The target is a conjugal transfer protein, or possibly one domain of it. The site is a mostly helical surface with acidic and aromatic side chains, bordered by a short loop and the C-terminal tail. The binder is an antibody Fv, and all its structures and binding outcomes here are computed from modelled interfaces, not measured.

Target sequence: MNTKIRSRTSFPRVLEENLYQAYQEGKRSVDFLLLFPVSEQERDQIILQVKSYSVVLDAKWRFGTVLFTAYIRH

Starting Fv: VH: QVQLVQSGAEVKKPGSSVKVSCKASGGGSINFDDSWVRQAPGQGLEWMGGISNISGTTNYAQKFQGRVTITADESTSTAYMELSSLRSEDTAVYYCARSFSPSGSPGPIRIWGQGTMVTVSS VL: DIQMTQSPSTLSASVGDRVTITCRASQSISNWLAWYQQKPGKAPKLLIYKADWLASGVPSRFSGSGSGTEFTLTISSLQPDDFATYYCQQYYTPVWTFGGGTKVEIK

Computed backbone of the complex, before any changes:
Amino acid sequence: MNTKIRSRTSFPRVLEENLYQAYQEGKRSVDFLLLFPVSEQERDQIILQVKSYSVVLDAKWRFGTVLFTAYIRH
Amino acid sequence: QVQLVQSGAEVKKPGSSVKVSCKASGGGSINFDDSWVRQAPGQGLEWMGGISNISGTTNYAQKFQGRVTITADESTSTAYMELSSLRSEDTAVYYCARSFSPSGSPGPIRIWGQGTMVTVSS
Amino acid sequence: DIQMTQSPSTLSASVGDRVTITCRASQSISNWLAWYQQKPGKAPKLLIYKADWLASGVPSRFSGSGSGTEFTLTISSLQPDDFATYYCQQYYTPVWTFGGGTKVEIK
Repeated sequence: MNTKIRSRTSFPRVLEENLYQAYQEGKRSVDFLLLFPVSEQERDQIILQVKSYSVVLDAKWRFGTVLFTAYIRH
Repeated sequence: QVQLVQSGAEVKKPGSSVKVSCKASGGGSINFDDSWVRQAPGQGLEWMGGISNISGTTNYAQKFQGRVTITADESTSTAYMELSSLRSEDTAVYYCARSFSPSGSPGPIRIWGQGTMVTVSS
Repeated sequence: DIQMTQSPSTLSASVGDRVTITCRASQSISNWLAWYQQKPGKAPKLLIYKADWLASGVPSRFSGSGSGTEFTLTISSLQPDDFATYYCQQYYTPVWTFGGGTKVEIK
């Protein structure tokens, strides 16, 4: 189940809102896919940004974008 | 949905103390900080203090330092606020409030309790 | 403690009006500023955080702007549901502070 984040400029807000929604729904994990291109030069910065969230343990750059999983503890 | 349910209304005499409880139903407390906010009749919101559920650290507004104690009991998912040396100007609705902090950075208040009316009168 | 000053304290407006509420901090709070809406007898509700991030479920007619010490909440076209009191709140320092509130009333 992938939550798709379509805008680079709204990306941090959309991430935070979806994390809160997942918590409210009792979900234990959420998979995210960025639906905007992430160049090789941007890769490390974007991965560091998503992994700055303590709930994100795994982030990968694949096919020119980033996908990652957040783990919501209850 | 996660909800905060507070203890019932109280009538107190000046000089006494009040302890208001706030029980979280549904979620755990991880990735949240709890705050207490009061509102006197016809007045604005006033932040009293808060507790981090990760570190247990408390912070109090200067106005309430020395009179307010905020605690939490993880085993019952219940937070408490105790206000001592009550005066008539402490008459207010007291809210517990919960902030979401998934990155460890501060987050805004997302969840509010229903409020507890505390009346202080002779 | 950081002081938060809201203006105006009361605002009369008609449905359809563009409404702007301002909030000033006594020192820089970067963008760590939230806006809440409160109706009589109810707990506040989050509208905006990080100065300009709209919380989910909040109508797009609400927007925020500002950084540092000056912040605004804008309602682009006031609706009947928007008559309420609005509060700003800084969460930059460990001790949080609300503004004094702005009551938006029917003209």

Heavy and light chain residues carry H: and L:, and target residues have no prefix. Numbering is sequential along each chain.

At the start, CDR-H3 lies against L19, Y20 and Y53 and forms a salt bridge to E17. CDR-H1 reaches Y23 and R73, the heavy chain's N-terminus meets Q24, and CDR-L2 covers the stretch from P12 to E17. Each mutant is built on the current lead and compared with it, beginning with this Fv.

The H:N31D/H:P102N mutant is thought to leave the binder about as able to bind the target. H:P102 in CDR-H3 packs on L19 and Y53 and hydrogen-bonds to S54, whereas asparagine keeps only the Y53 contact. In CDR-H1, H:D31 gains packing and a backbone hydrogen bond at S54, which the original residue only brushes. The gains may offset the losses, and the lead stays.

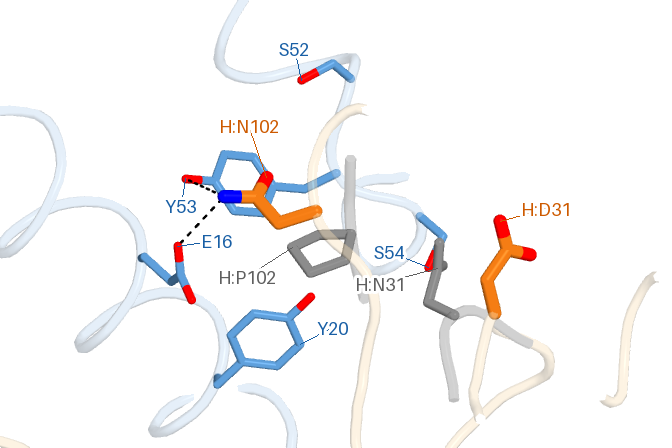
H:P102N/H:N31D near Y20, Y53 and S54, with the old binder overlaid on the new pose (old side chains gray, new ones orange, target residues blue). Throughout, dashed lines are the polar contacts of just the one model drawn; some don't hold up in repeat predictions, and the text doesn't count them.

Scoring of H:F32D places it roughly level with the current lead. This CDR-H1 position trades aromatic packing on Y23 for a salt bridge with R73, and H:G28 loses its backbone hydrogen bond to Y23. The phenylalanine looks replaceable, but the mutation is not kept.

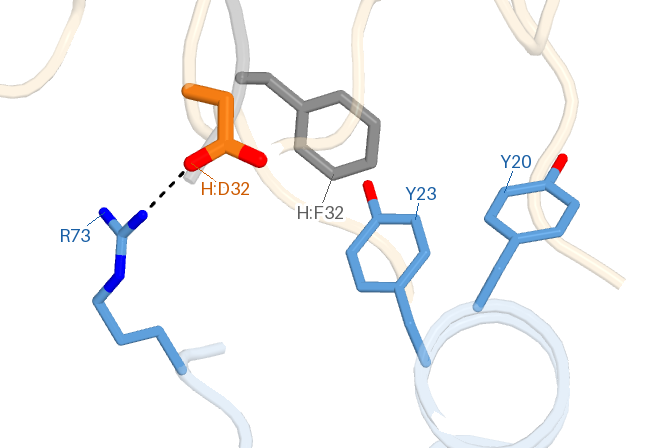
H:F32D with Y20, Y23 and R73.

Per the model, H:G28W/H:R110I probably impairs recognition severely. In the lead, H:R110 of CDR-H3 pairs with E17 and packs on Y20, while H:G28 bonds to Y23 through its backbone. The mutant has no reliable pose to inspect. Isoleucine cannot form the salt bridge, and tryptophan could crowd CDR-H1, so either may be responsible.

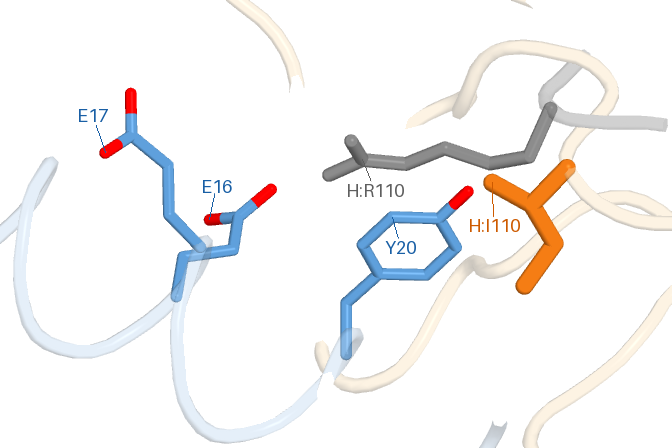
H:R110I with E16, E17 and Y20.

With H:F32M/H:R110N, predicted binding weakens sharply, and the complex cannot be modelled with confidence. Asparagine is polar but short and uncharged, a poor stand-in for arginine beside E17. Since H:F32 has already given up its Y23 contact without apparent cost, I suspect the arginine loss more than the methionine.

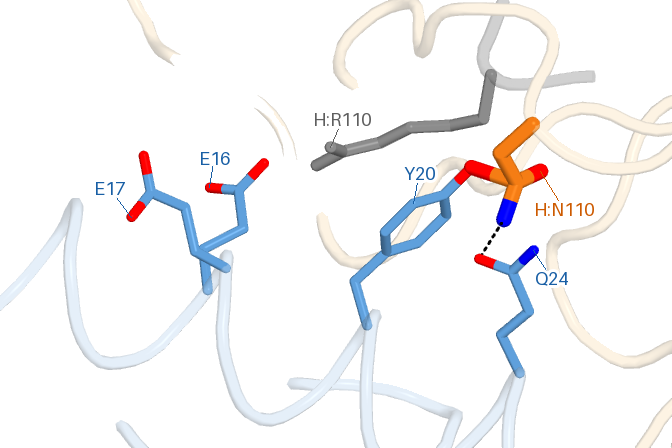
H:R110N with E16, E17, Y20 and Q24.

With H:F100L/L:L54V introduced, the computed affinity falls. In CDR-H3, H:F100 packs on L19 and Y20, while the smaller leucine contacts Y20 and Y23 instead. In CDR-L2, valine loses the backbone hydrogen bond from L:L54 to R13 and only skims the surface. Either change could loosen the hold on this helix, and the pair is dropped.

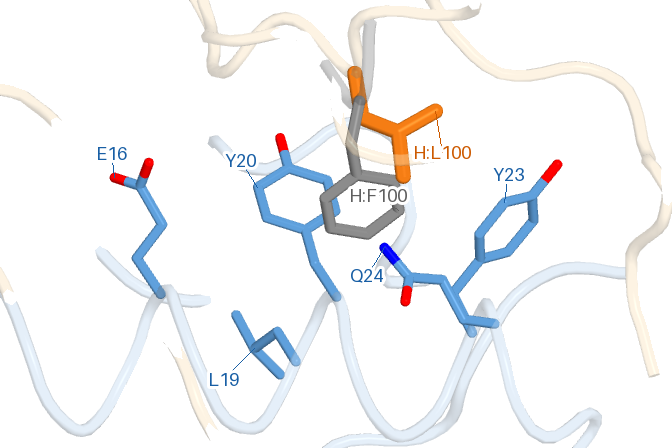
H:F100L with L19, Y20 and Y23.

The H:S29Q/H:S103K mutant is predicted to leave the binder better able to bind, and it becomes the current lead. Position H:29 in CDR-H1 has no stable contact before or after, and H:K103 in CDR-H3 packs on Y53 as the serine does. The new contacts lie elsewhere: H:Q1 forms a backbone hydrogen bond with Q24, H:I30 reaches H74, and H:R98 replaces H:G28 in bonding to Y23. The benefit may therefore come from how the loops settle.

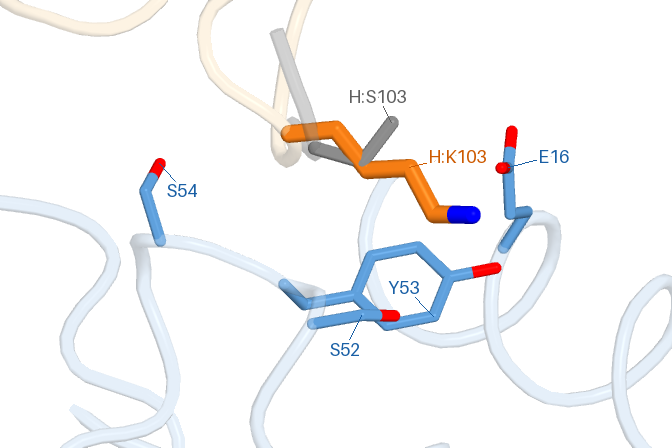
H:S103K with E16, S52, Y53 and S54.

Computationally, H:G104S/H:I111F lands far below the current lead. Both sites are in CDR-H3, and H:104 only grazes S54 either way. H:I111 packs on Y20, but the larger phenylalanine sits against Q24, and H:Q1 and H:V2 lose backbone hydrogen bonds to that residue. The ring may be displacing the N-terminus, though losing a flexible glycine could also matter.

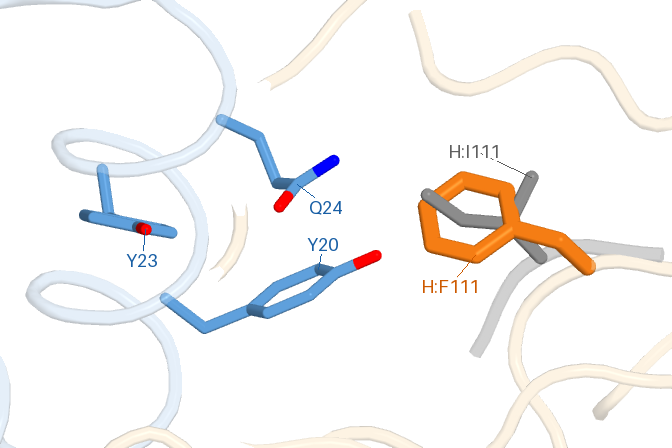
H:I111F with Y20, Y23 and Q24.

In the model, H:G28D/H:R110K probably damages recognition badly, leaving no trustworthy pose. Lysine keeps the positive charge but lacks arginine's flat, multiply hydrogen-bonding guanidinium group, which may be what suits E17 and Y20. The aspartate clouds that reading, because it replaces a glycine that has little contact but could be shaping CDR-H1.

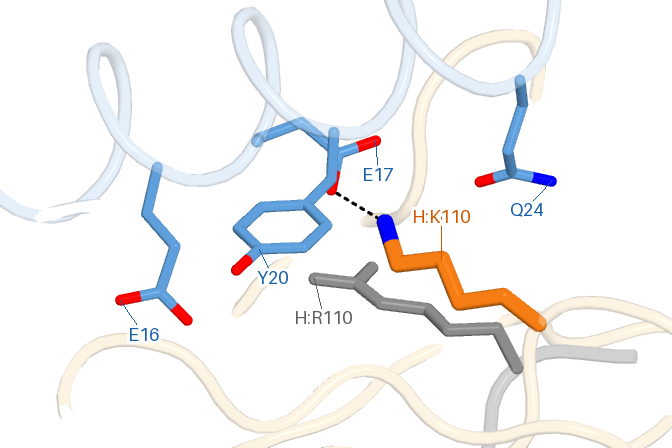
H:R110K with E16, E17 and Y20.

With L:A55P/L:S56Y, predicted binding improves, and both CDR-L2 mutations are carried forward. Tyrosine gives up the serine's side-chain hydrogen bond to E17, retains the backbone bond and packing there, and reaches N18 with a new hydrogen bond. Proline, like alanine, hardly contacts E17. It may stiffen the loop while the ring covers more of the helix, but their contributions are not separated.

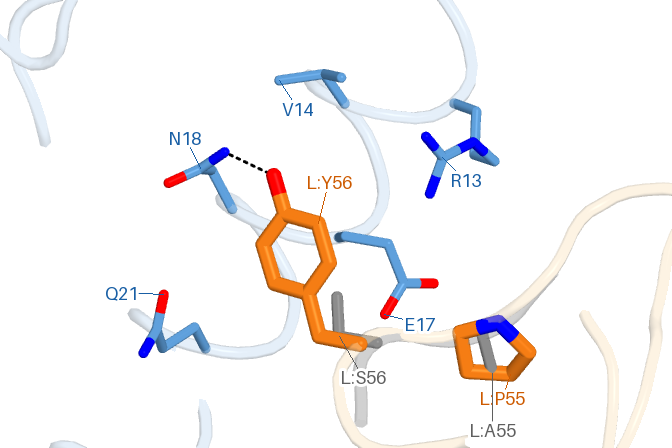
L:S56Y/L:A55P with R13, E17, N18 and Q21.

Once H:S101G is introduced, the modelled affinity rises, making this the current lead. The serine in CDR-H3 is only marginally in contact with S54, as the glycine is with Y53. Elsewhere, H:V2 and H:Q29 gain backbone-to-backbone hydrogen bonds with Q24 and R73 respectively, and H:I30 packs on I72. This single mutation earns the credit, plausibly because extra room or backbone freedom lets the heavy chain seat better.

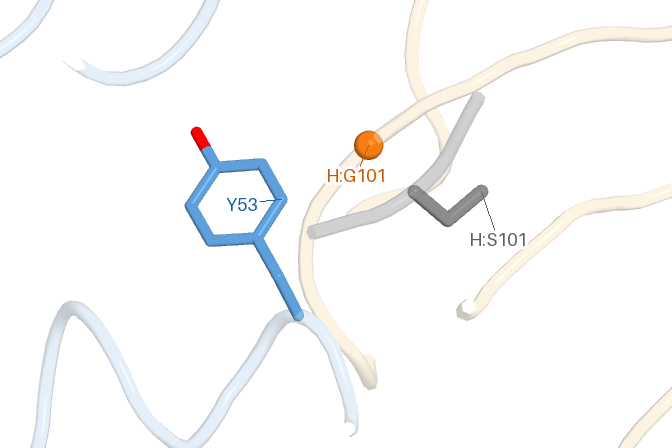
H:S101G beside Y53, with the old binder overlaid on the new pose.

The L:Y49I/L:P55Y mutant is expected to be much less able to bind. Framework residue L:Y49 packs on E16 and E17 and hydrogen-bonds to E17, while isoleucine has neither the reach nor the hydroxyl and loses nearly all of this. The tyrosine at L:55 makes only glancing contact with E17 and Q24. H:Q29 also lets go of R73, suggesting that the disturbance spreads across the interface.

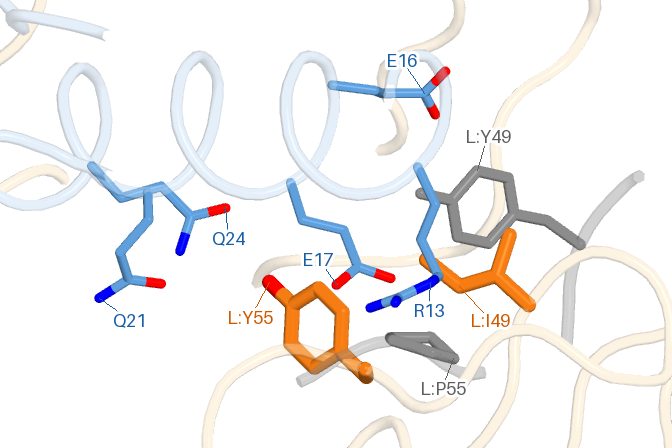
L:Y49I/L:P55Y with E16, E17 and Q24.

The calculation puts H:F32P/H:F100K well below the current lead, without a dependable pose. In this lead H:F100 nestles among E16, L19, Y20, Y23 and Y53, whereas H:F32 is only lightly in touch with Y23. Burying a lysine in that largely hydrophobic patch is likely costly, and proline could also distort CDR-H1.

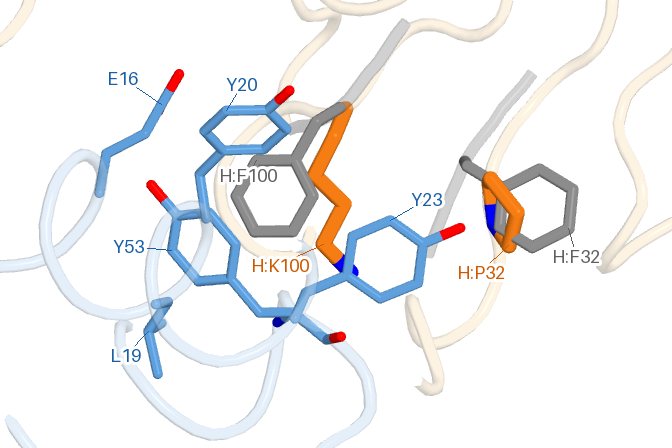
H:F100K/H:F32P with L19, Y20, Y23 and Y53, with the mutant overlaid on the earlier design's pose.

According to the model, H:F32L/H:R110L probably impairs recognition greatly, and the pose is again uncertain. H:R110 now bridges both E16 and E17 while packing on Y20, and leucine could supply only the packing. With H:F32 contributing so little contact, the lost arginine is the likelier cause, as the earlier replacements also suggest.

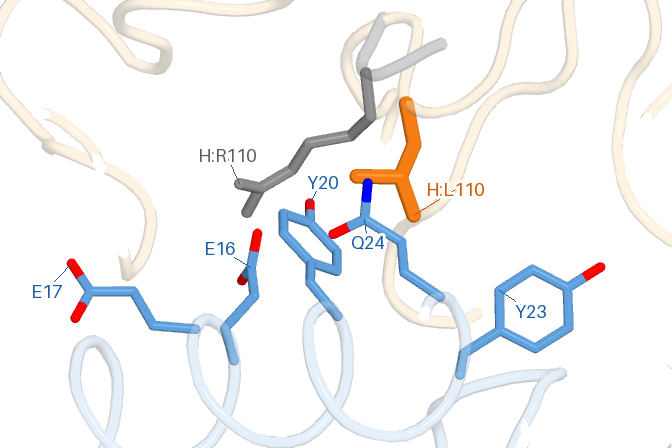
H:R110L with E16, E17 and Y20.

With H:F100L/L:L54F, binding is predicted to weaken. Leucine retains only Y20 from the patch that H:F100 fills, and L:F54 packs on R13 in place of the backbone hydrogen bond. Both H:F100L mutants thus give up L19 packing and the R13 bond, so the blame cannot be divided.

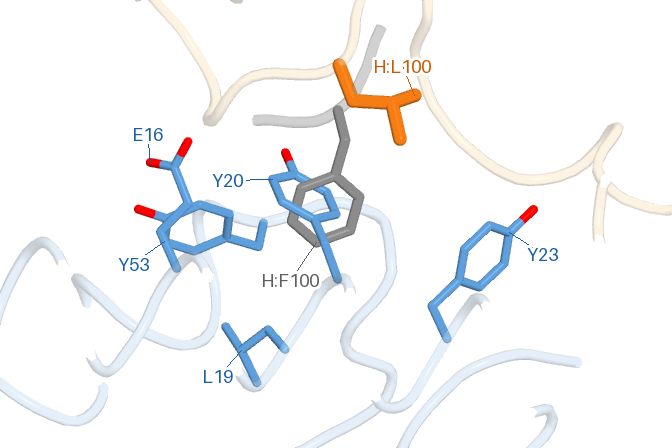
H:F100L with L19, Y20, Y23 and Y53.

With H:F100I/L:P55N in place, the computed affinity falls steeply. Isoleucine reaches Y20 and Y23 but misses E16, L19 and Y53, so hydrophobicity alone seems a poor substitute for the broad ring. Asparagine loses proline's faint contact with E17 and may relax CDR-L2. The H:Q29 contacts with R73 disappear too.

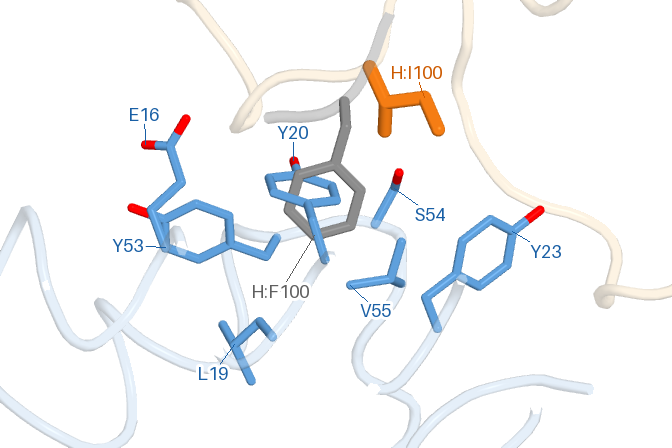
H:F100I with L19, Y20, Y23 and Y53.

The H:G28T/H:I30W mutant is thought to bind about as well as the current lead, which stays. Threonine remains peripheral, as glycine is. H:I30 packs on Y23, V55 and I72, while tryptophan shifts to S54, V55 and R73. H:F32 picks up Y23, but backbone hydrogen bonds to Q24, Y53 and R73 are lost, so the extra bulk appears just to redistribute contacts.

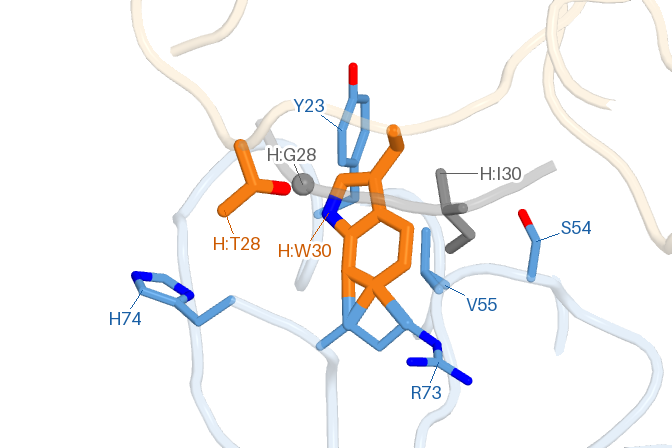
H:I30W/H:G28T with Y23, S54, V55 and R73, with the old binder overlaid on the new pose.

Scoring of L:Y56F places it about even with the current lead, and it is not adopted. Removing the hydroxyl removes the hydrogen bond to N18, while the packing and backbone bond at E17 persist. The N18 bond therefore looks dispensable and is unlikely to explain the earlier gain from L:A55P/L:S56Y.

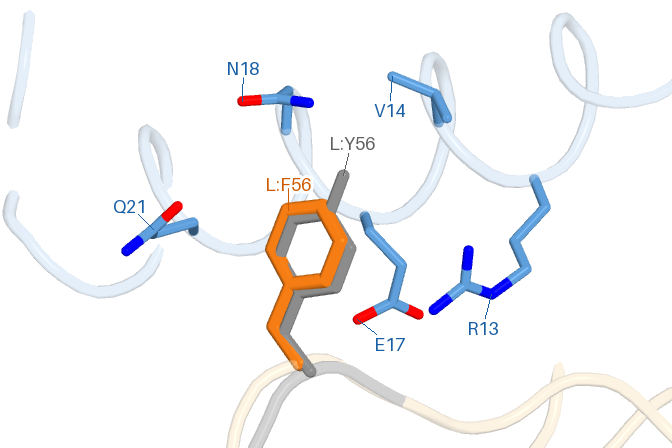
L:Y56F with E17, N18 and Q21.

The best design overall carries H:S29Q/H:S101G/H:S103K/L:A55P/L:S56Y. It is predicted to bind far better than the starting Fv, with a confidently modelled interface.

Final Fv: VH: QVQLVQSGAEVKKPGSSVKVSCKASGGGQINFDDSWVRQAPGQGLEWMGGISNISGTTNYAQKFQGRVTITADESTSTAYMELSSLRSEDTAVYYCARSFGPKGSPGPIRIWGQGTMVTVSS VL: DIQMTQSPSTLSASVGDRVTITCRASQSISNWLAWYQQKPGKAPKLLIYKADWLPYGVPSRFSGSGSGTEFTLTISSLQPDDFATYYCQQYYTPVWTFGGGTKVEIK

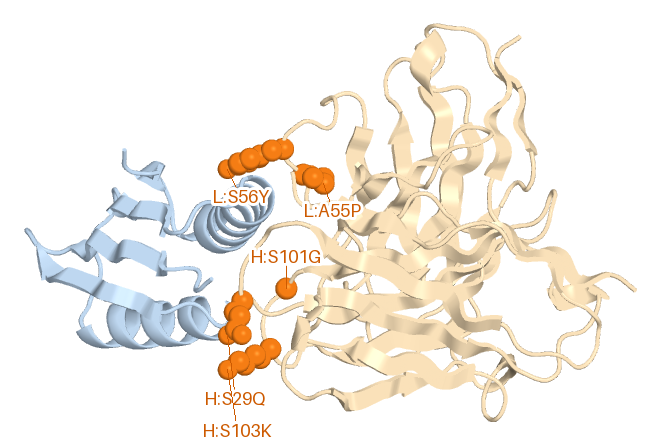
The whole final complex, with the target pale blue, the binder pale orange and side chains that differ from the start as orange spheres.

For this target, the predictions favor a firm hold on the helix running from E16 to Q24. That means arginine at H:110 against E16, E17 and Y20, phenylalanine at H:100 among L19, Y20, Y23 and Y53, and a compact hydrophobe at H:111. On the light chain, they favor tyrosine at L:49, either tyrosine or phenylalanine at L:56 following proline at L:55, and an intact backbone bond from L:54 to R13. Most of these preferences are inferred from paired mutations.

Around that core, the predictions favor glycine at H:101 and loops that can make backbone hydrogen bonds to Q24 and R73, with H:Q29 and H:K103 kept as a pair. H:30 and H:32 appear more forgiving. The changes to avoid are replacing H:R110, even with lysine, putting an aliphatic or charged side chain at H:100, stripping contacts from E17, and crowding Q24 with bulk at H:111.